# Minibinder variants against a Shewanella DUF1488 protein

The binder covered a surface of the DUF1488 domain-containing protein from Shewanella sp. SNU WT4 where a largely acidic helix, bearing an exposed phenylalanine, lies beside a hydrophobic strand and its flanking loops. The 78-residue minibinder met this surface with its second and third helices. Every statement about binding here derives from a prediction of the interface, and neither structures nor outcomes were measured.

Target sequence (possibly one domain of the protein): MAQANARYRACINSAKAAIGASMNQAIIFTDLQQWQAQLQVMVLPVQINGTTLDCHIGLGYLLAGQAMTQDVELINAAFDAKRFDIEDELEQIIEALGGEIDAPICLE

Starting binder sequence: NLEGMSIRELAELLIRLIRQFQRARDKDTFIAIAKQIRRVLRALMYKVQAEGGSAEAEERIFATKRYVHERMFRMMNQ

A model of the two together, with the target as the first chain:
Amino acid sequence: MAQANARYRACINSAKAAIGASMNQAIIFTDLQQWQAQLQVMVLPVQINGTTLDCHIGLGYLLAGQAMTQDVELINAAFDAKRFDIEDELEQIIEALGGEIDAPICLE
Amino acid sequence: NLEGMSIRELAELLIRLIRQFQRARDKDTFIAIAKQIRRVLRALMYKVQAEGGSAEAEERIFATKRYVHERMFRMMNQ
């Protein structure tokens, strides 16, 4: 988890990973997530102040505390079980970044 | 303190928040209430799952989430 946390902050490719502290951003979490097996991530489109940005949710994050699998139905179930936790973490990151995000946000 | 609330108390709070959400007229209020609803839905899901799960209760939670998402989408894209 510590390595995943460090990588998740570094996954944002923008040089502006500074804390922007906007606590009232219009964040719409879609239900249009898609598993991307080649990248080993669930891709979740999120609308932030009218602009859509893809968030990447790593398989290691999804299956933390569970047996490793490549079964898409189990991966989708893990995503749905953690959906509200995923959204809460993404909201905290997005609000800390201040709303100008030009790179994917990654949870590992 | 949502962790200390029962499922019934969380559901009653959710109903009040949804009514406030439906009455909101400005974007800042709308966004703030939507954030509160998400936190209550998260707490509800935790409580439902801690009590052994319920497909019916979980579907109602997801349906409420979809409702809030659709209202937010319309507000932001009008």

Each variant was built on the current lead, initially the starting binder, and compared with it. All replacements were in the binder.

## 1. L41->A + I61->P

With L41->A + I61->P, the modelled interface deteriorated severely. L41 in helix 2 and I61 in helix 3 had both rested against target F84, and the variant could not be placed reliably. Alanine offers less hydrophobic surface and proline disrupts helices, so either could have been responsible.

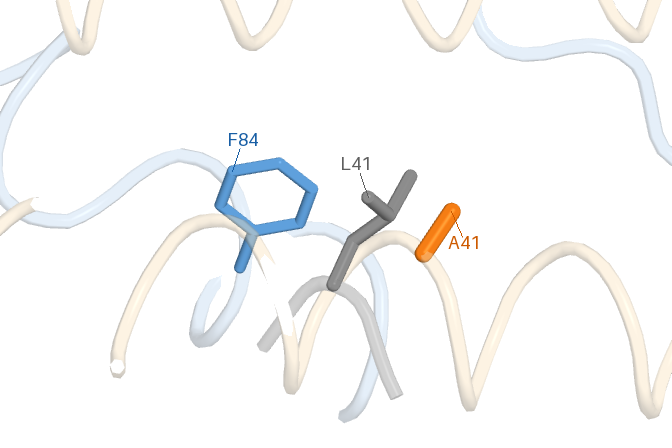
L41->A near target F84, with the variant overlaid on the earlier design's pose, the old side chain in gray, the new in orange and the target in blue. Throughout, dashed lines are the polar contacts of just the one model drawn; a bond that most other predictions lack is treated as absent in the text.

## 2. R38->K + R66->P

Computed binding went down sharply for R38->K + R66->P. R38 in helix 2 had lain against target F29 and formed a salt bridge with E91, while R66 only grazed target D31. No dependable binding geometry emerged. Lysine retained the charge, but its shorter reach or a proline within helix 3 may have upset the fit.

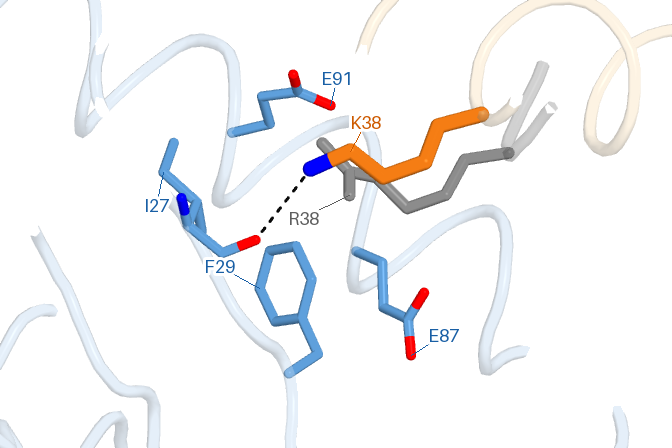
R38->K beside target I27, F29, E87 and E91.

## 3. K65->D

The single replacement K65->D greatly reduced predicted binding. K65 in helix 3 had formed a salt bridge with target E87 and leaned on R83 and F84, despite sharing R83's charge. The variant's position on the target was uncertain. In this lead, a short acidic side chain near E87 was apparently too costly.

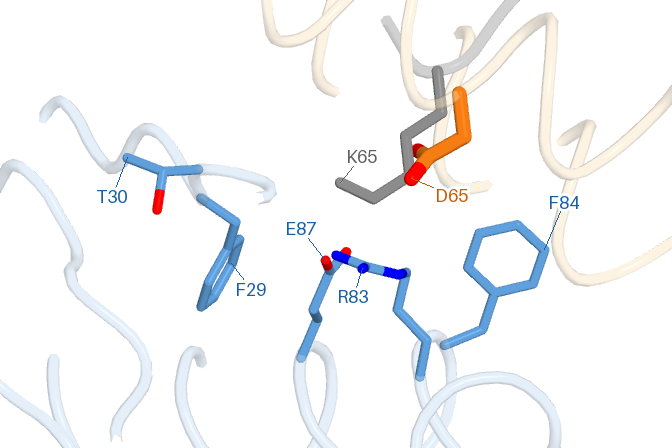
K65->D among target F29, T30, R83, F84 and E87.

## 4. R42->K

R42->K left predicted binding essentially unchanged. In helix 2, the arginine had contacted target F84 and D88 and paired with D85. Lysine stayed against F84 and formed salt bridges with D85 and D88, suggesting that either long cation suited this acidic patch. The lead was retained.

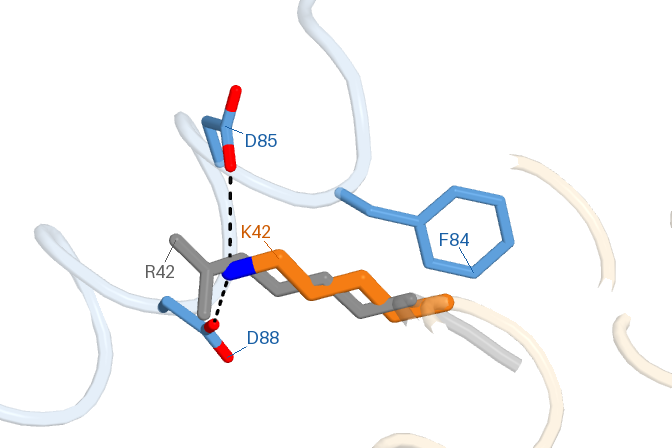
R42->K with target F84, D85 and D88.

## 5. A32->T + R42->K

The modelled interface improved with A32->T + R42->K. A32 in helix 2 had only brushed target N24, whereas threonine hydrogen-bonded to it, and K42 again paired with target D85 and D88. Binder K35 and H69 also gained hydrogen bonds to the target backbone, at Q25 and F29 respectively. Since R42->K alone was neutral, the gain probably came from threonine, possibly in concert with the lysine. This variant became the current lead.

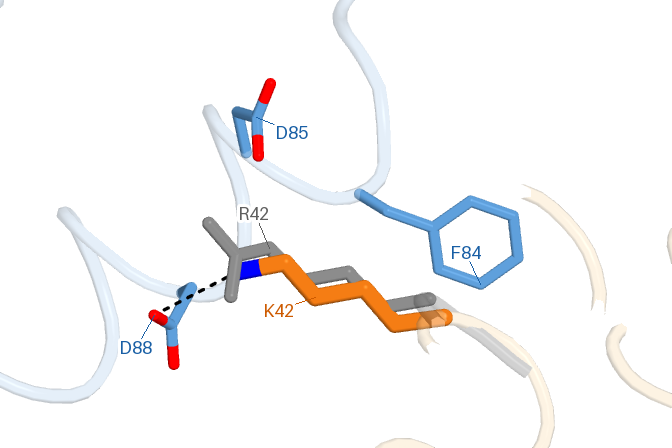
R42->K next to target F84, D85 and D88.

## 6. Y46->L + N77->E

Computed binding held about level after Y46->L + N77->E. Y46 in helix 2 had hydrogen-bonded to target D85 in the starting binder but made no persistent contact in the current lead, and neither did leucine. Glutamate lost the hydrogen bond from N77, at the end of helix 3, to target Q47. Both positions appeared peripheral, and neither replacement was kept.

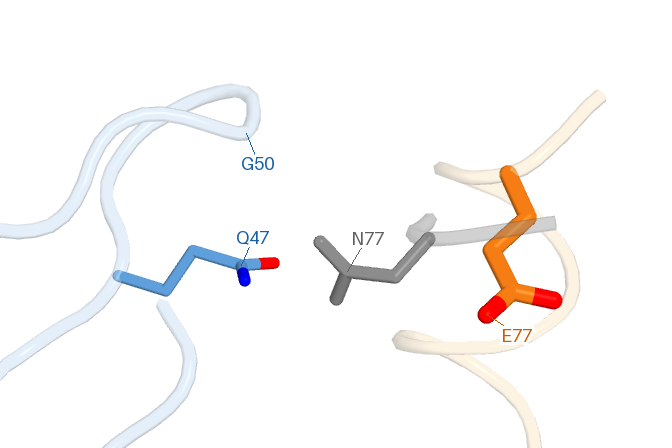
N77->E near target Q47 and G50.

## 7. K35->H + R38->G

K35->H + R38->G brought a large reduction in predicted binding. K35 in helix 2 had hydrogen-bonded to target N24 and the Q25 backbone and paired with E95, while R38 engaged F29 and E91. No reliable complex was obtained. Removing both cations probably weakened attraction to the acidic helix, and glycine may also have loosened helix 2.

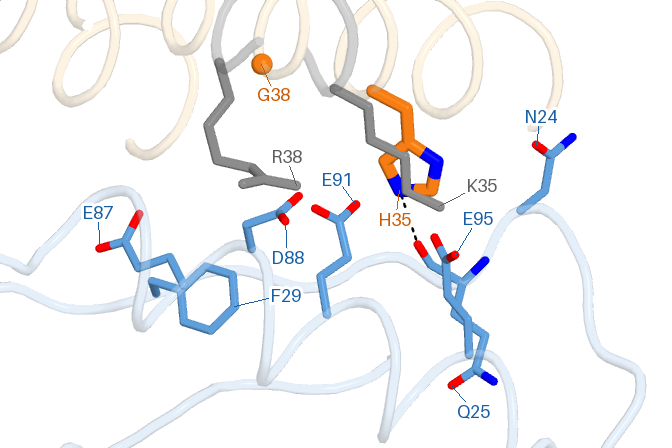
K35->H + R38->G facing target N24, Q25, F29, E91 and E95.

## 8. I31->K + K42->F

For I31->K + K42->F, computed binding went down steeply. Binder I31 in helix 2 had nestled against target N24 and A26, and K42 had paired with target D85 and D88. The variant had no well-defined placement. Putting a charge at a close-fitting hydrophobic position and removing one from an acidic patch were both plausible causes.

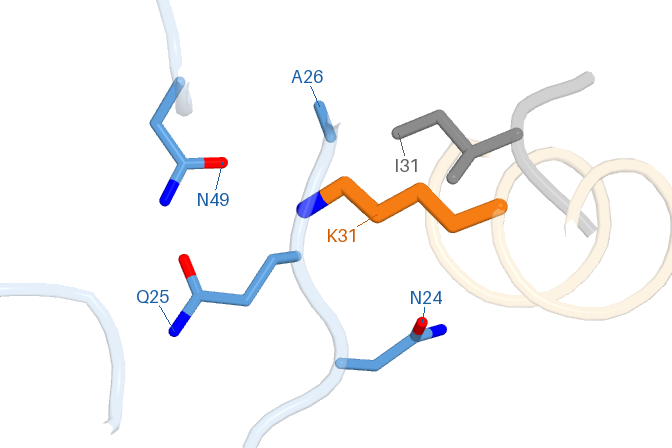
I31->K alongside target N24, Q25, A26 and N49.

## 9. N77->S

Predicted binding was practically unchanged by N77->S. The shorter serine lost the hydrogen bond to target Q47 and found no lasting substitute. As in variant 6, this bond at the edge of the interface seemed dispensable. The lead kept N77.

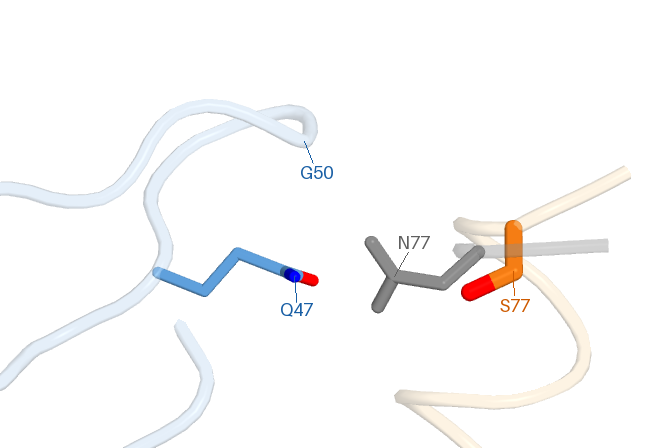
N77->S close to target Q47 and G50.

## 10. K35->H + R38->Y

The modelled interface deteriorated markedly under K35->H + R38->Y, and the binder could not be positioned with confidence. Tyrosine is bulkier and more helix-compatible than the glycine of variant 7, but likewise cannot form a salt bridge with target E91. Lost positive charge could explain both results, although the shared H35 left the positions' roles unresolved.

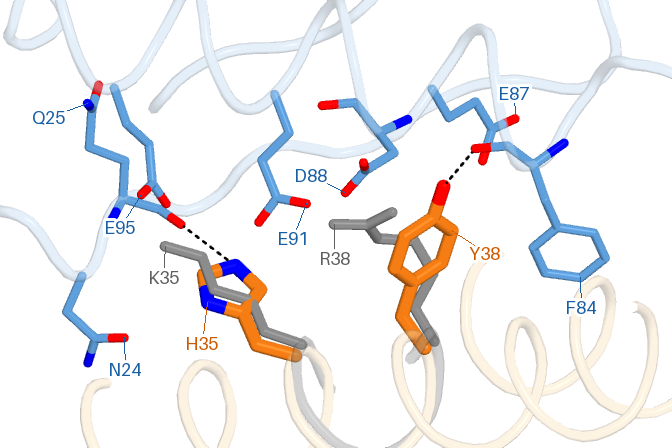
R38->Y + K35->H opposite target N24, Q25, F84, E91 and E95.

## 11. H69->N

H69->N greatly improved predicted binding. In helix 3, histidine had touched target I28 and F29 and hydrogen-bonded to the F29 backbone. Asparagine preserved that bond and the I28 contact. Binder K65 now also bonded to the F29 backbone, while K35 gained contact with target E91 and lost its bond to Q25. The compact amide may have fitted the strand edge better and left room for K65. The replacement was carried forward.

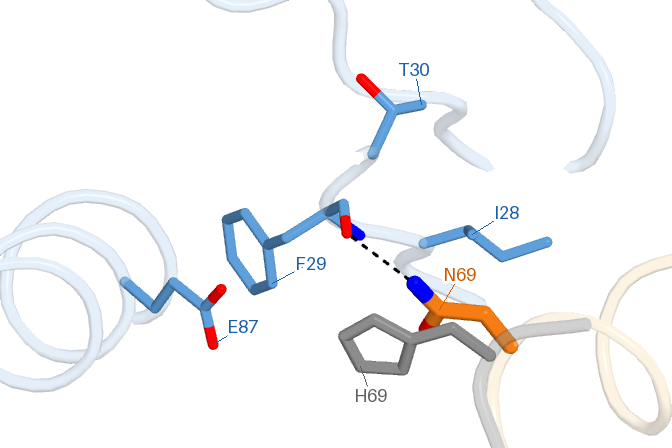
H69->N by target I28, F29, T30 and E87.

## 12. N69->S + M72->I

Computed binding went down substantially with N69->S + M72->I. Serine scarcely reached target I28 and F29 and lost the backbone hydrogen bond. Isoleucine, a turn further along helix 3, kept methionine's contact with target I28 but not with A26. Binder K65 lost its F29 bond, and R38 and F62 lost contact with target E87 and R83, respectively. Both new side chains may have been too short, but their effects were not separated.

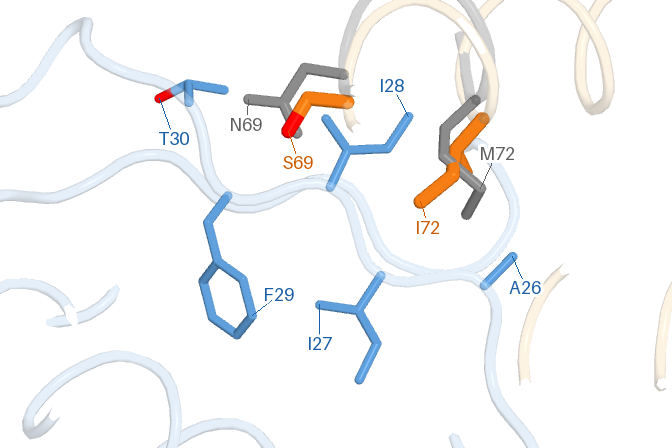
M72->I + N69->S along target A26, I27, I28, F29 and T30.

## 13. I61->L

With I61->L, the modelled interface improved. Both isomers sat against target F84. Elsewhere, binder Q49 reached target A81 and K65 gained a salt bridge with target D31, while K42 lost its pairing with D85 and R38 its contact with E87. Leucine's different branching and greater helix propensity may have seated the helices better, though the contacts alone gave no clear explanation. L61 entered the lead.

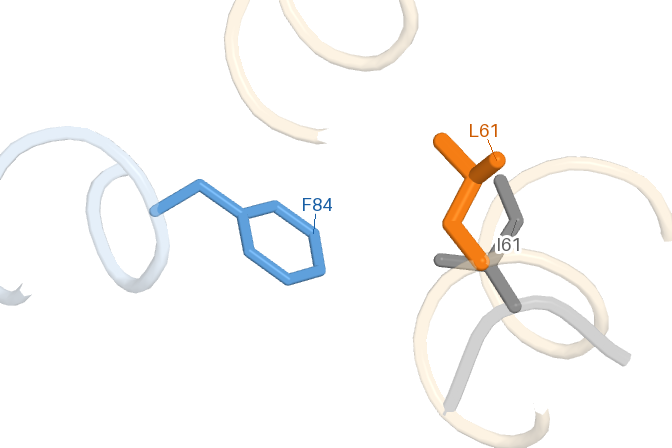
I61->L beside target F84.

## 14. A55->P + E70->Q

A55->P + E70->Q left computed binding much as it was. Neither helix 3 position made sustained contact with the target, before or after. Proline was probably tolerated because position 55 lies near the start of the helix, where its missing backbone NH matters less. The lead stayed the same.

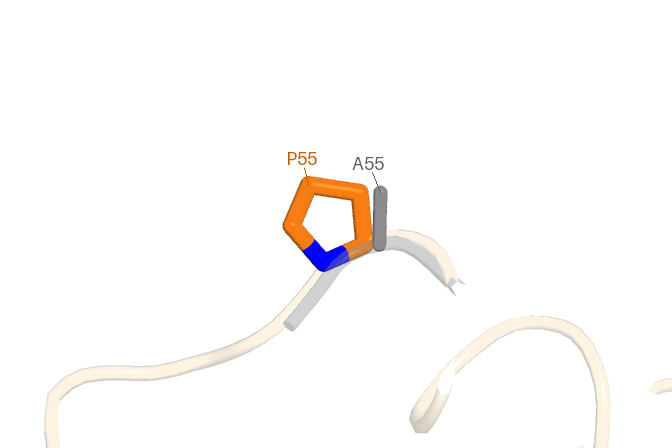
A55->P, with no target residue near enough to be drawn.

## 15. I31->N + M72->W

Predicted binding was strongly reduced by I31->N + M72->W. Binder I31 had covered target N24, Q25 and A26; asparagine kept the A26 contact and hydrogen-bonded to the Q25 backbone. Tryptophan touched target A26 and I28, as methionine had. The contacts did not readily explain so large a decline, which may have reflected lost hydrophobic cover at 31 or crowding at 72.

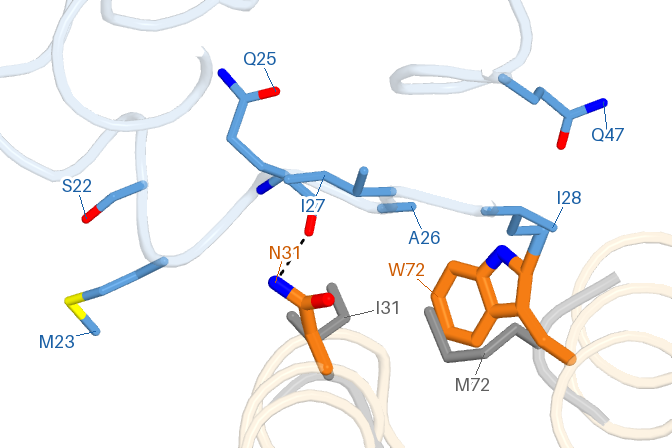
I31->N + M72->W around target M23, Q25, A26, I28 and Q47.

## 16. R38->H + Q49->T

After R38->H + Q49->T, the modelled interface deteriorated considerably. Histidine lost arginine's contacts with target F29 and E91 and merely skimmed F84. Threonine, late in helix 2, no longer reached target A81, and binder L61 came away from F84. Gains from binder K35, K42 and F73 to target Q25, D85 and Q47, respectively, did not compensate. The result again suggested a need for arginine at 38, without isolating it.

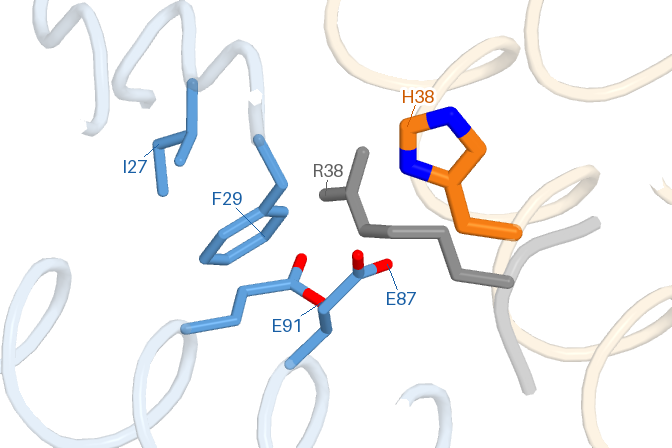
R38->H near target I27, F29, E87 and E91.

## 17. K65->D

K65->D, now made in the current lead, left predicted binding about unchanged. Aspartate gave up the salt bridges with target D31 and E87 and the bond to the F29 backbone. It kept contact with F84, and its charge clashed with E87, where lysine's had clashed with R83. Binder N69 and F73 gained contacts with target F29 and Q47, respectively. The replacements accumulated since variant 3 may have made the interface less dependent on K65, which was nevertheless retained.

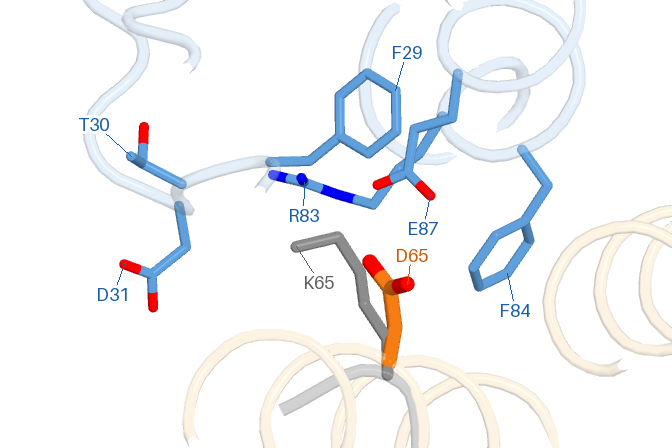
K65->D amid target F29, T30, D31, R83, F84 and E87.

## The resulting design

The best design was variant 13, carrying A32->T + R42->K + I61->L + H69->N. Its interface was modelled with confidence, and its predicted binding was greatly improved over the starting binder.

Final binder sequence: NLEGMSIRELAELLIRLIRQFQRARDKDTFITIAKQIRRVLKALMYKVQAEGGSAEAEERLFATKRYVNERMFRMMNQ

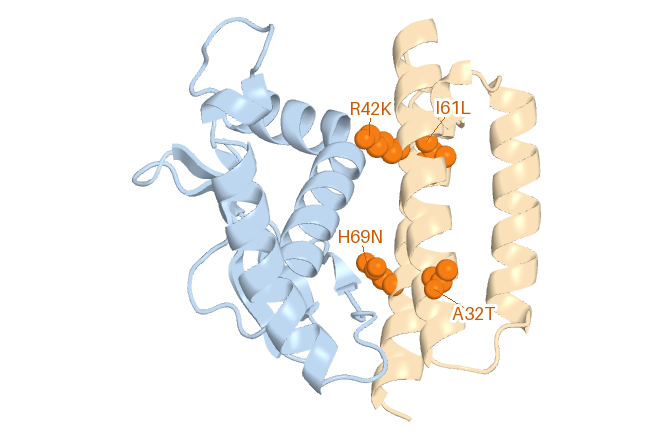
The complete final complex, with the target in pale blue, the binder in pale orange and side chains differing from the start as orange spheres.

## What the predictions favored at this surface

The predictions favored hydrophobic cover around target F84, supplied by binder L41, M45, L61 and F62, with leucine preferred to isoleucine at 61. Binder I31, M72, F73 and M76 covered a second patch around target A26 and I28. At the polar margins, the models favored threonine at binder position 32 for target N24 and, most clearly, asparagine at 69 for the target F29 backbone.

Along the acidic helix, the predictions favored long cations: binder K35 for target E95, R38 and R39 for E91, and lysine or arginine at 42 for D85 and D88. Binder K65 was important in the starting design but replaceable later. Positions 46, 55, 70 and 77 tolerated the replacements tried.

The models argued against removing the helix 2 cations, making position 31 polar, shortening L41 or N69, exchanging M72 for a branched or bulky residue, and putting proline inside helix 3. These cautions came from paired replacements, so none was established for a single position.